# Reshaping a nanobody's interface with an Actinomycetes protein

The surface this nanobody covers is a patchwork of strand edges, a short helix, loops and the C-terminal tail, with hydrophobic side chains lying among charged ones. It belongs to an unannotated protein from an Actinomycetes bacterium, possibly a single domain of it.

Target sequence: MQIPSVVPQATLVSRFPTSDMDLAFVVPEEVSAESVRATILQATPTDQQSGWVAAQVELFDVFRSEQLGLGLKSLAFSLRFQAFDRTLTDEEVTEVRLKIIDAVEQQHRGHLRS

Starting nanobody: QVQLVETGGGSVQAGDSLTLSCAASERISRLYNMGWYRQVPGKEREPVAALRVDDDTTNYADSVEGRFTISRDNAKNTMYLRMSSLKPEDTAVYYCAALRSTGSGSLYDYWGQGTQVTVSS

Predicted structure:
């Protein structure tokens, strides 16, 4: 007989290292930071089949400058990923990064600042 | 590499009009954003006007709104800045600039060499 866990799955902490990256997106001024954050989370594999435990996405800077261009802003996000059962490989992290970039471009006309 | 060349600068008196042109070496319909900037010696370059290429949304600095108009002509591959009711404060070097998106989602910026506009009182 299996006894259900009394600890919710969301409170489990992976013992494997995080994979961290920062991404800054140039978007039109009318695009909200929360909509971009939601797009990033939706592009991140968090299901059991992928083995990803958690994705943390935090806006840490909103940059506006005259040199960036009228009607544009830059949104900087700190992204943290980790798997429940392994250390993520560079290939896995790169694949997710590319999916995030594509999703933000398609949904918000957002582009990385070079 | 996108090359941008400004023309149309010169010396005029307050109240006059000028139109600046920016010819691009790449089709302007493929750019993300285009705009005009200006710089007075000893000061930072400031934006004047911008045009978002995909939907033609325009934005202007407060100091020029109502007096300046940005536009483009895709057939001539040229962007324009029509400046009316010029003031001595509009004296500056004017630069054309563009942002181009790569297929990898990154933006790169390109700048012209600048054209002088001088407005005498």
């Amino acid at each position: 007989m299996q006894i259900p866990s009394v600890v919710p799955q969301a409170t489990l902490v992976s013992r494997f290292p995080t994979s961290d990256m920062d991404l800054a997106f140039v978007v039109p001024e009318e695009v909200s930071a929360e909509s971009v954050r939601a797009t990033i989370l939706q592009a991140t594999p968090t299901d059991q089949q992928s083995g990803w435990v958690a994705a943390q996405v935090e806006l840490f800077d909103v940059f506006r400058s005259e040199q960036l261009g009228l009607g544009l802003k830059s949104l900087a996000f700190s992204l943290r990923f980790q798997a429940f059962d392994r250390t993520l490989t560079d290939e896995e992290v790169t694949e997710v990064r590319l999916k995030i970039i594509d999703a933000v471009e398609q949904q918000h006309r957002g582009h990385l600042r070079s | 590499q996108v090359q941008l060349v400004e023309t149309g600068g010169g010396s005029v008196q307050a109240g006059d009009s000028l139109t600046l042109s920016c010819a691009a070496s790449e089709r302007i319909s493929r750019l993300y954003n285009m705009g005009w900037y200006r710089q007075v010696p000893g000061k930072e370059r400031e934006p004047v006007a911008a045009l978002r290429v995909d939907d033609d949304t325009t934005n202007y600095a407060d100091s020029v709104e109502g007096r300046f108009t940005i536009s483009r002509d895709n057939a001539k591959n040229t962007m324009y800045l029509r400046m009316s009711s010029l003031k001595p404060e509009d004296t500056a070097v004017y630069y054309c600039a563009a942002l181009r998106s790569t297929g990898s989602g990154s933006l790169y910026d390109y700048w012209g060499q600048g054209t002088q506009v001088t407005v005498s009182s």

Residues are numbered sequentially along each chain, not by an antibody scheme. Nothing here is measured in a laboratory: the structures are computed, and each effect is judged from the predicted interface.

At the start, the binder's CDR3 runs along the target's tail from H111 to S114. CDR2 meets target P28, E30, L70 and R109, CDR1 reaches L72, R109 and H111, and the framework lies against E66, Q67 and L70. Each mutant is built on the running best, initially the starting nanobody, and compared with it. Replacements are always in the binder.

## 1. L99M and Y108D

In CDR3, L99 only grazes target L68, L72 and R113, while Y108 rests on target S114. The pair is predicted to improve binding, and this mutant becomes the running best.

M99 settles against target L68 and L72, whereas D108 hardly reaches S114. A flexible methionine may fit these leucines better than a branched side chain, though either replacement could be responsible.

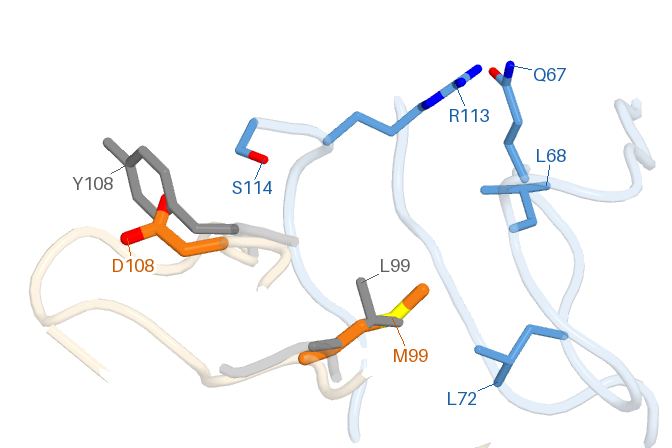
L99M and Y108D near target L68, L72, R113 and S114, with old side chains gray, new ones orange and target residues blue. The close-ups each come from a single predicted structure, whose polar contacts are dashed; the text follows the consensus of the predictions, so the two can differ.

## 2. Y32F, S106Y and L107A

Y32 in CDR1 contacts target L72 and H111 and hydrogen-bonds to the R109 backbone. In CDR3, S106 touches target L112 and S114, and L107 lies against V26 and H111 while its backbone bonds to the tail. These replacements are predicted to impair binding severely and are dropped.

No reliable pose emerges. Alanine cannot fill the leucine's space and phenylalanine lacks the tyrosine's hydroxyl, so either loss may contribute.

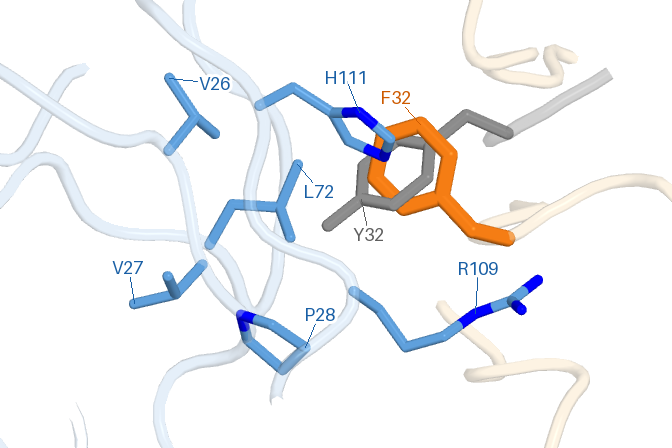
Y32F among target V26, P28, L72, R109 and H111.

## 3. N33Y and D54I

N33 in CDR1 just brushes target L72, and D54 in CDR2 forms a salt bridge with target R109. The mutant is predicted to destabilize the complex, so the running best stands.

The pose shifts. Y33 covers target G69 and L72 and hydrogen-bonds to the L70 backbone, while I54 touches R109 without pairing with its charge. In this setting, the new contacts may not repay the lost salt bridge.

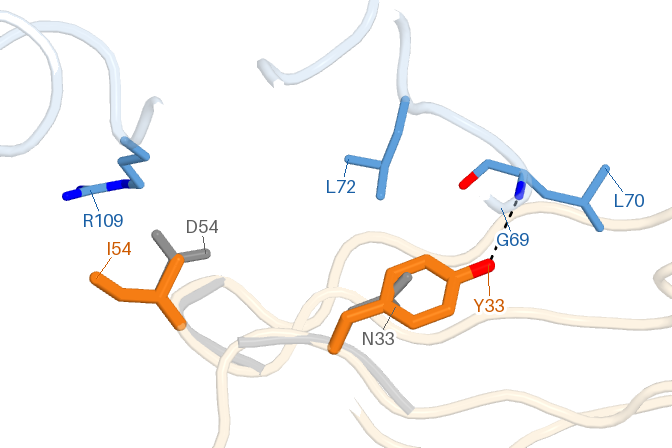
N33Y and D54I beside target G69, L70, L72 and R109.

## 4. N33R, S101V and S106R

N33 has only its light contact with target L72. In CDR3, S101 hydrogen-bonds to target H111, and S106 sits against L112 and S114. Together the replacements are predicted to stabilize the complex, and all are carried forward.

R33 hydrogen-bonds to the backbone of target L68 and L70 and leans on L72. V101 lies against target H111, and R106 runs along L112 to bond with the R113 backbone. Binder G105 trades its backbone bond with L112 for one with H111. Arginine plausibly suits these sites because its long stem covers leucines while its tip donates to exposed carbonyls.

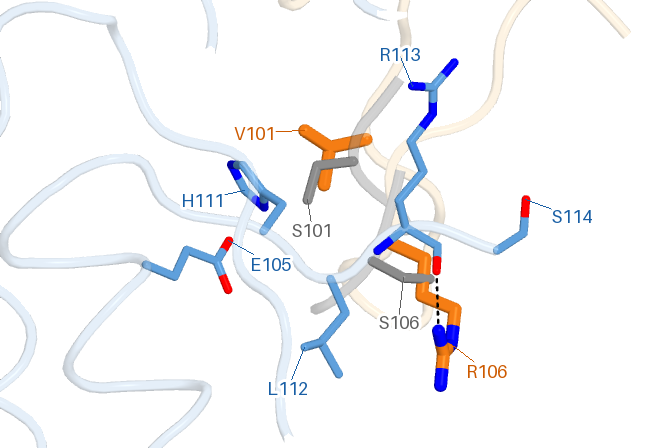
S106R and S101V near target H111, L112, R113 and S114.

## 5. R33M, R52H, D54W and N59W

R33 holds the backbone of target L68 and L70. In CDR2, R52 rests on target P28 and pairs with E30, D54 pairs with R109, and N59 touches L70. A large loss of binding is predicted, and the mutant is set aside.

It has no dependable pose. Removing salt bridges and backbone bonds while adding bulky tryptophans offers several possible causes.

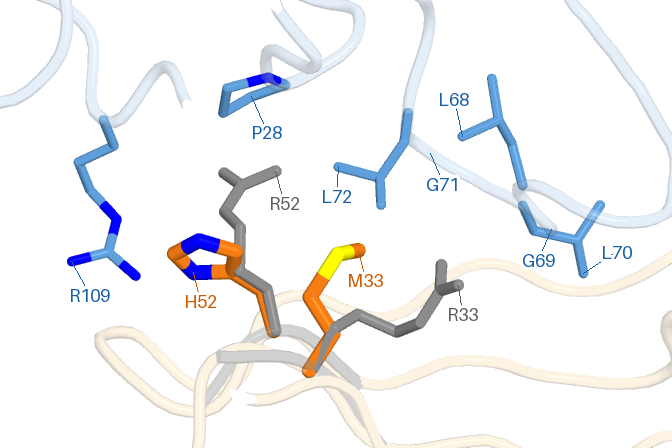
R33M and R52H, overlaid on the earlier pose, near target P28, L68, L70 and L72.

## 6. R33Y, T57R and N59L

R33 bonds to the target's L68 and L70 backbone, T57 in CDR2 has no steady contact, and N59 meets target L70. Binding is predicted to stay about the same, and the running best is retained.

Y33 keeps the L70 bond and covers G69 and L72, L59 spans L70 and G71, and R57 barely reaches E30. Binder R52 gains a bond to the target's G71 backbone but leaves P28, and binder M99 leaves L68. Gains and losses seem to cancel.

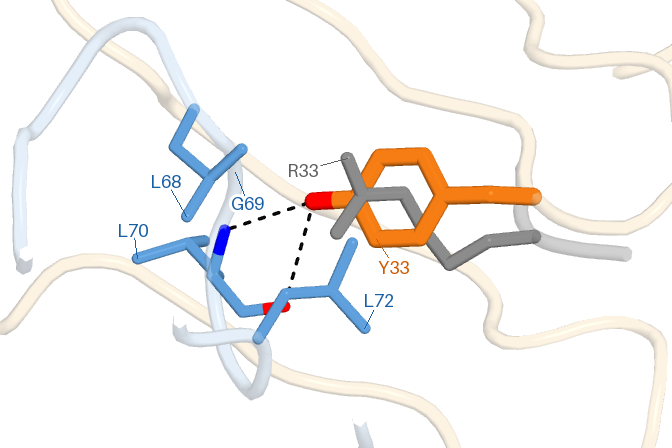
R33Y beside target L68, G69, L70 and L72.

## 7. R52N and V101F

R52 contacts target P28 and E30, and V101 sits against target H111. This pair is predicted to destabilize the complex greatly and is not kept.

No trustworthy pose is found. Asparagine is short and neutral, so it cannot reproduce the E30 salt bridge, and phenylalanine may also crowd H111.

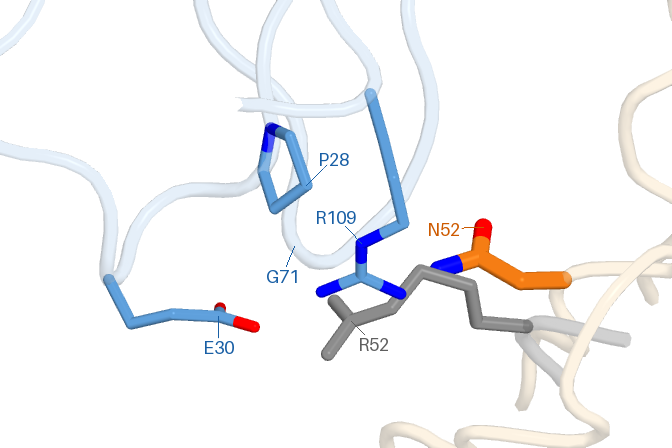
R52N near target P28, E30, G71 and R109.

## 8. Y32F, R33L and A50K

Y32 touches target L72, H111 and the R109 backbone, R33 bonds to the L68 and L70 backbone, and A50 in CDR2 meets L70. Predicted binding is essentially unchanged, so the running best stays.

The nanobody adopts a different pose, with F32 against target V26, H111 and R113, L33 on L68, and K50 bonded to the L68 backbone. The hydroxyl at binder position 32 is evidently dispensable in this arrangement, which says little about its role in the earlier one.

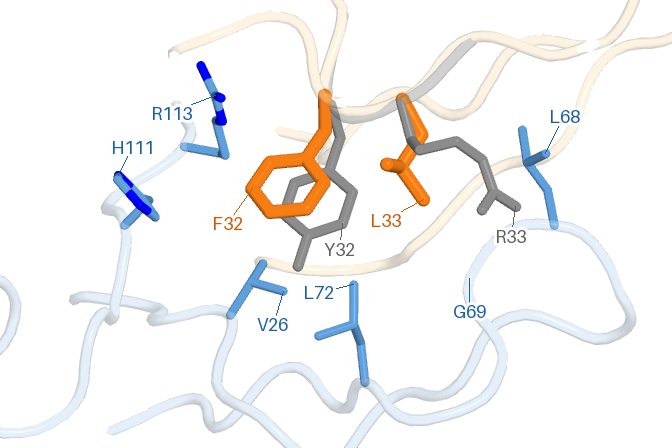
Y32F and R33L near target V26, L68, L72, H111 and R113, with the old binder overlaid on the new pose.

## 9. R52T and G105R

R52 engages target P28 and E30, while G105 in CDR3 bonds through its backbone to target H111. The replacements are predicted to impair binding and are discarded.

R105 reaches a new patch, touching target I101 and forming salt bridges with target D102 and E105. T52, however, only skims R109, while binder R33 loses its L68 bond and A50 leaves L70. New charge pairs apparently fail to offset the loosening around CDR2.

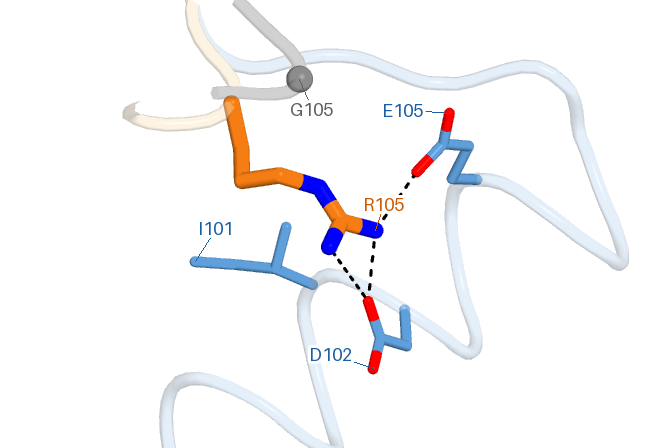
G105R facing target I101, D102 and E105.

## 10. Y32T, R52K and L107R

Y32 and L107 both touch target H111, L107 also covers V26, and R52 pairs with E30. The complex is predicted to be much less stable, and the running best is unchanged.

The pose cannot be placed with confidence. Lysine preserves the charge at binder position 52, but threonine removes a ring and R107 would bring a charge against hydrophobic V26.

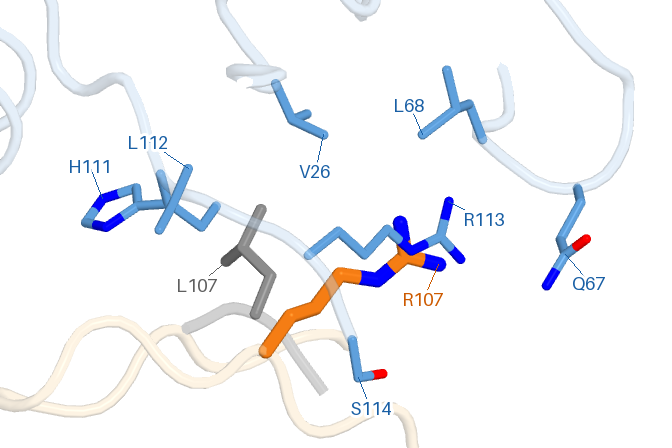
L107R, overlaid on the earlier pose, among target V26, H111, L112, R113 and S114.

## 11. R33Y, D54I, N59L and S104T

R33 bonds to the target's L68 and L70 backbone, D54 pairs with R109, and N59 touches L70. S104 in CDR3 makes no lasting contact. This combination is predicted to improve binding and becomes the running best.

Y33 covers target G69 and L72 and bonds to the L70 backbone, I54 lies along R109, and L59 spans L70 and G71. T104 still has no steady partner. Binder R52 adds a bond to the G71 backbone while keeping P28 and E30. On the other side of the ledger, binder Y32 leaves L72, M99 leaves L68, and E46 approaches the like-charged target E66.

Broader hydrophobic cover of this loop may explain the gain. Yet Y33 with I54 fared worse in mutant 3, and Y33 with L59 was neutral in mutant 6, so context matters and no single replacement earns the credit.

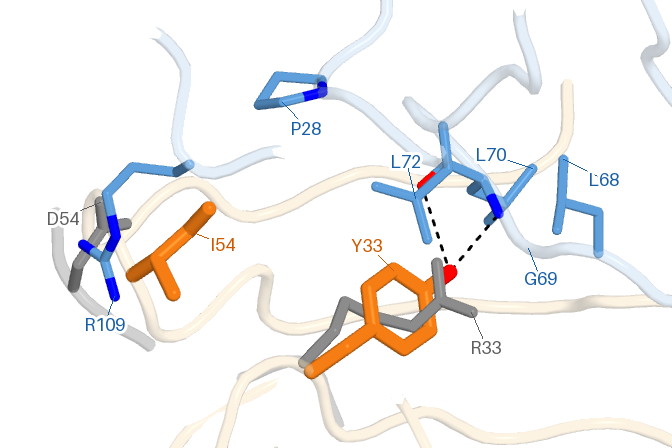
R33Y and D54I near target P28, G69, L70, L72 and R109.

## 12. Y32H, Y33E, R52G and D108Y

Y32 contacts target R109 and H111, Y33 covers the G69 to L72 stretch, R52 engages P28, E30 and G71, and D108 now hydrogen-bonds to S114. The mutant is predicted to impair binding heavily and is rejected.

No credible pose results. Glycine removes the arginine side chain altogether, and glutamate is probably a poor partner for leucines and backbone carbonyls.

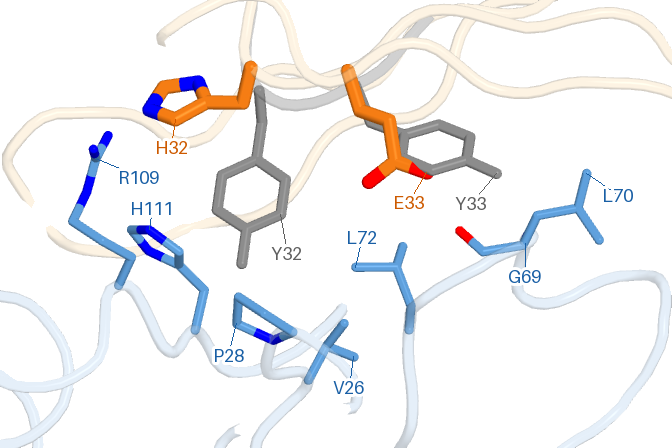
Y33E and Y32H, overlaid on the earlier pose, near target G69, L70, L72, R109 and H111.

## 13. Y33F and I54L

Y33 lies on target G69 and L72 and bonds to the L70 backbone, while I54 touches R109. Though conservative, these replacements are predicted to destabilize the complex sharply, and neither is kept.

The pose becomes uncertain. F33 cannot make the hydroxyl's bond and leucine branches differently from isoleucine, but the earlier contacts do not fully explain so large an effect.

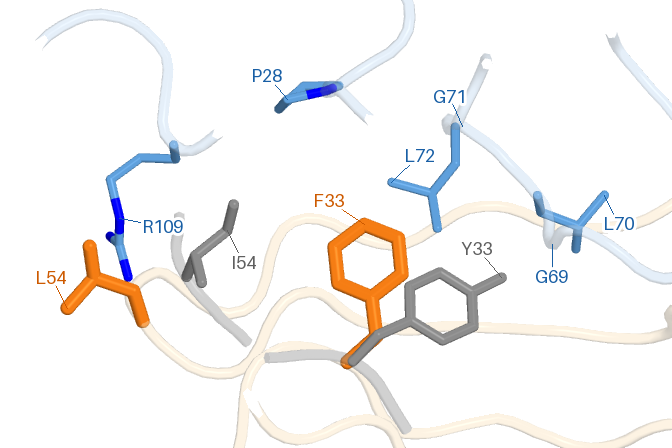
Y33F and I54L, overlaid on the earlier pose, beside target G69, L70, L72 and R109.

## 14. Y32R, L59I, G105R and R106T

Y32 meets target R109 and H111, L59 covers L70 and G71, G105 bonds to H111, and R106 holds L112 and the R113 backbone. Predicted binding falls steeply, leaving the running best in place.

No reliable arrangement is found. R32 might repel target R109, and threonine probably lacks the reach of R106.

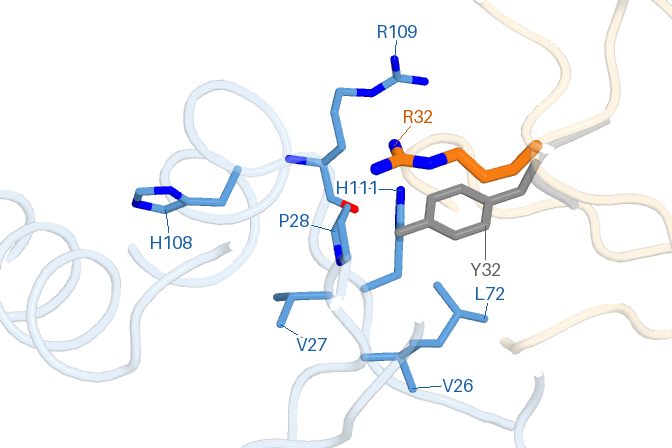
Y32R, overlaid on the earlier pose, near target V26, P28, R109 and H111.

## 15. R52Y and R106Q

R52 touches target P28, pairs with E30 and bonds to the G71 backbone. R106 lies on target L112 and bonds to the R113 backbone. The pair is predicted to impair binding greatly and is dropped.

Y52 keeps the P28 and G71 contacts and adds L72, but the salt bridge is gone. Q106 keeps L112 without the backbone bond, and binder L59 leaves G71. With much of the packing intact, the lost polar interactions are the likeliest cause.

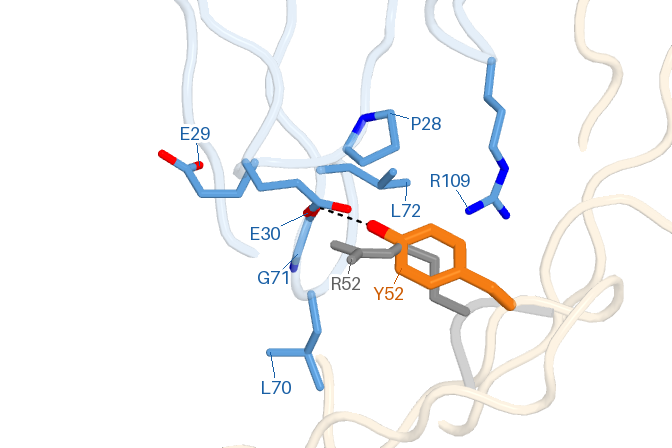
R52Y among target P28, E30, G71 and L72.

## 16. Y33L, L59W and D108T

Y33 and L59 share the target's G69 to L72 stretch, and D108 bonds to target S114. Strong destabilization of the complex is predicted, so the running best holds.

There is no convincing pose. Leucine cannot supply the tyrosine's hydrogen bond, and tryptophan, also present at binder position 59 in mutant 5, may be too large there.

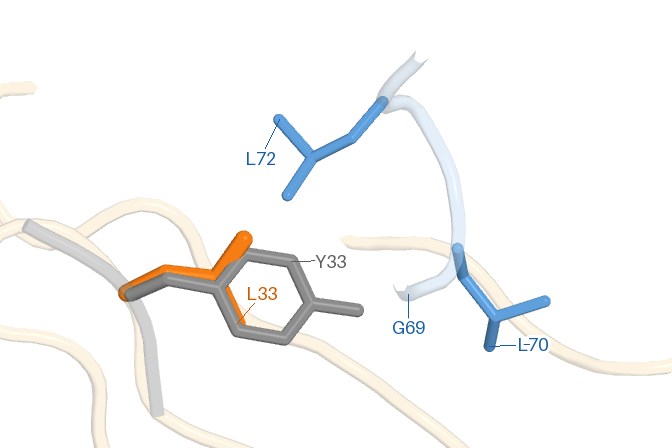
Y33L, overlaid on the earlier pose, beside target G69, L70 and L72.

## 17. R52N and D108S

R52 ties together target P28, E30 and G71, while D108 bonds to target S114. These replacements are predicted to weaken binding drastically and are not adopted.

Again the pose is unresolved. R52N is shared with mutant 7, which points toward the lost arginine, although D108S may contribute.

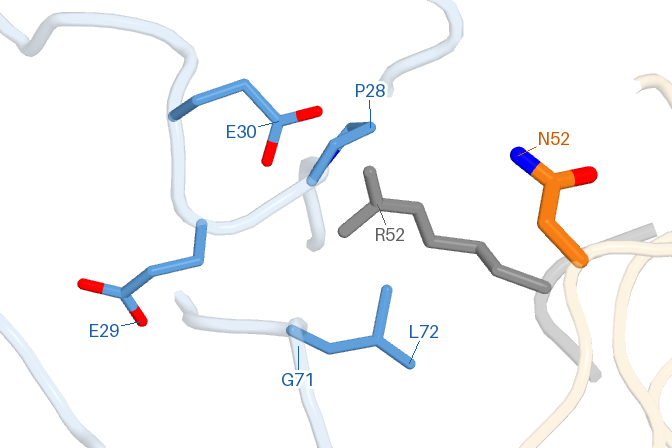
R52N, overlaid on the earlier pose, near target P28, E30, G71 and L72.

## 18. Y32I, A50F and R52Q

Y32 contacts target R109 and H111, A50 touches L70, and R52 engages P28, E30 and G71. The mutant is predicted to destabilize the complex severely and is left behind.

No firm pose is obtained. Glutamine cannot form the salt bridge, isoleucine lacks the ring and hydroxyl, and phenylalanine may overfill the space beside L70.

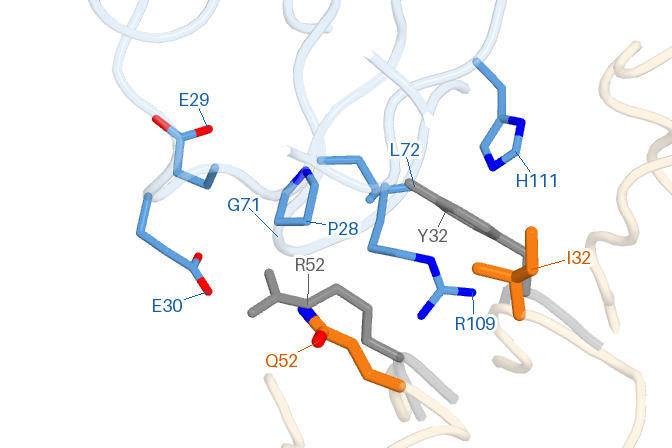
R52Q and Y32I, overlaid on the earlier pose, near target P28, E30, G71, R109 and H111.

## The resulting design

Mutant 11 is the overall best. It carries N33Y, D54I, N59L, L99M, S101V, S104T, S106R and Y108D, has a confidently modelled interface, and is predicted to bind far better than the starting nanobody.

Final sequence: QVQLVETGGGSVQAGDSLTLSCAASERISRLYYMGWYRQVPGKEREPVAALRVIDDTTLYADSVEGRFTISRDNAKNTMYLRMSSLKPEDTAVYYCAAMRVTGTGRLDDYWGQGTQVTVSS

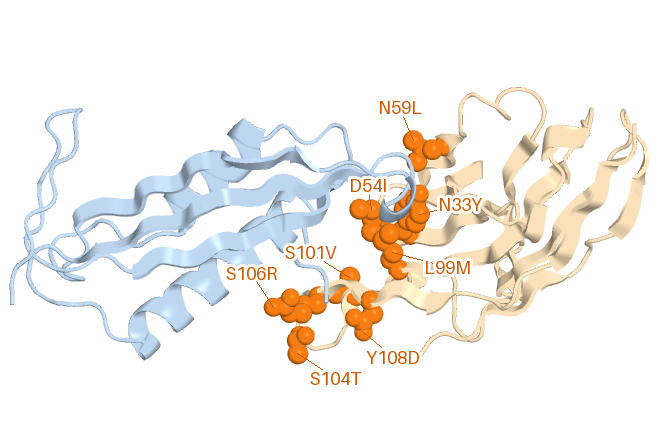
The whole final complex, with the target pale blue, the binder pale orange and side chains that differ from the start as orange spheres.

## What this target wants

The predictions favor arginine at binder position 52, resting on target P28, pairing with E30 and bonding to the G71 backbone. Every mutant that replaces it fares worse, though each also carries other changes.

Around target L70 and L72, they favor modest hydrophobic side chains (A50, L59 and M99), plus a long hydrogen-bond donor at binder position 33, tyrosine or arginine. Binder Y32 suits target R109 and H111, and I54 can stand in for a salt bridge to R109 in the right context.

Along the target's tail, the favored CDR3 has V101 against H111, L107 against V26 and H111 with its backbone paired to L112 and S114, and R106 reaching the R113 backbone. Binder D108 bonds to target S114, and binder D109 forms a salt bridge with target R113.

The predictions argue against giving up the E30 salt bridge, removing the ring at binder position 32, shrinking or charging L107, and placing tryptophan at position 59. Because the replacements come in groups, these preferences are best treated as features of a combination.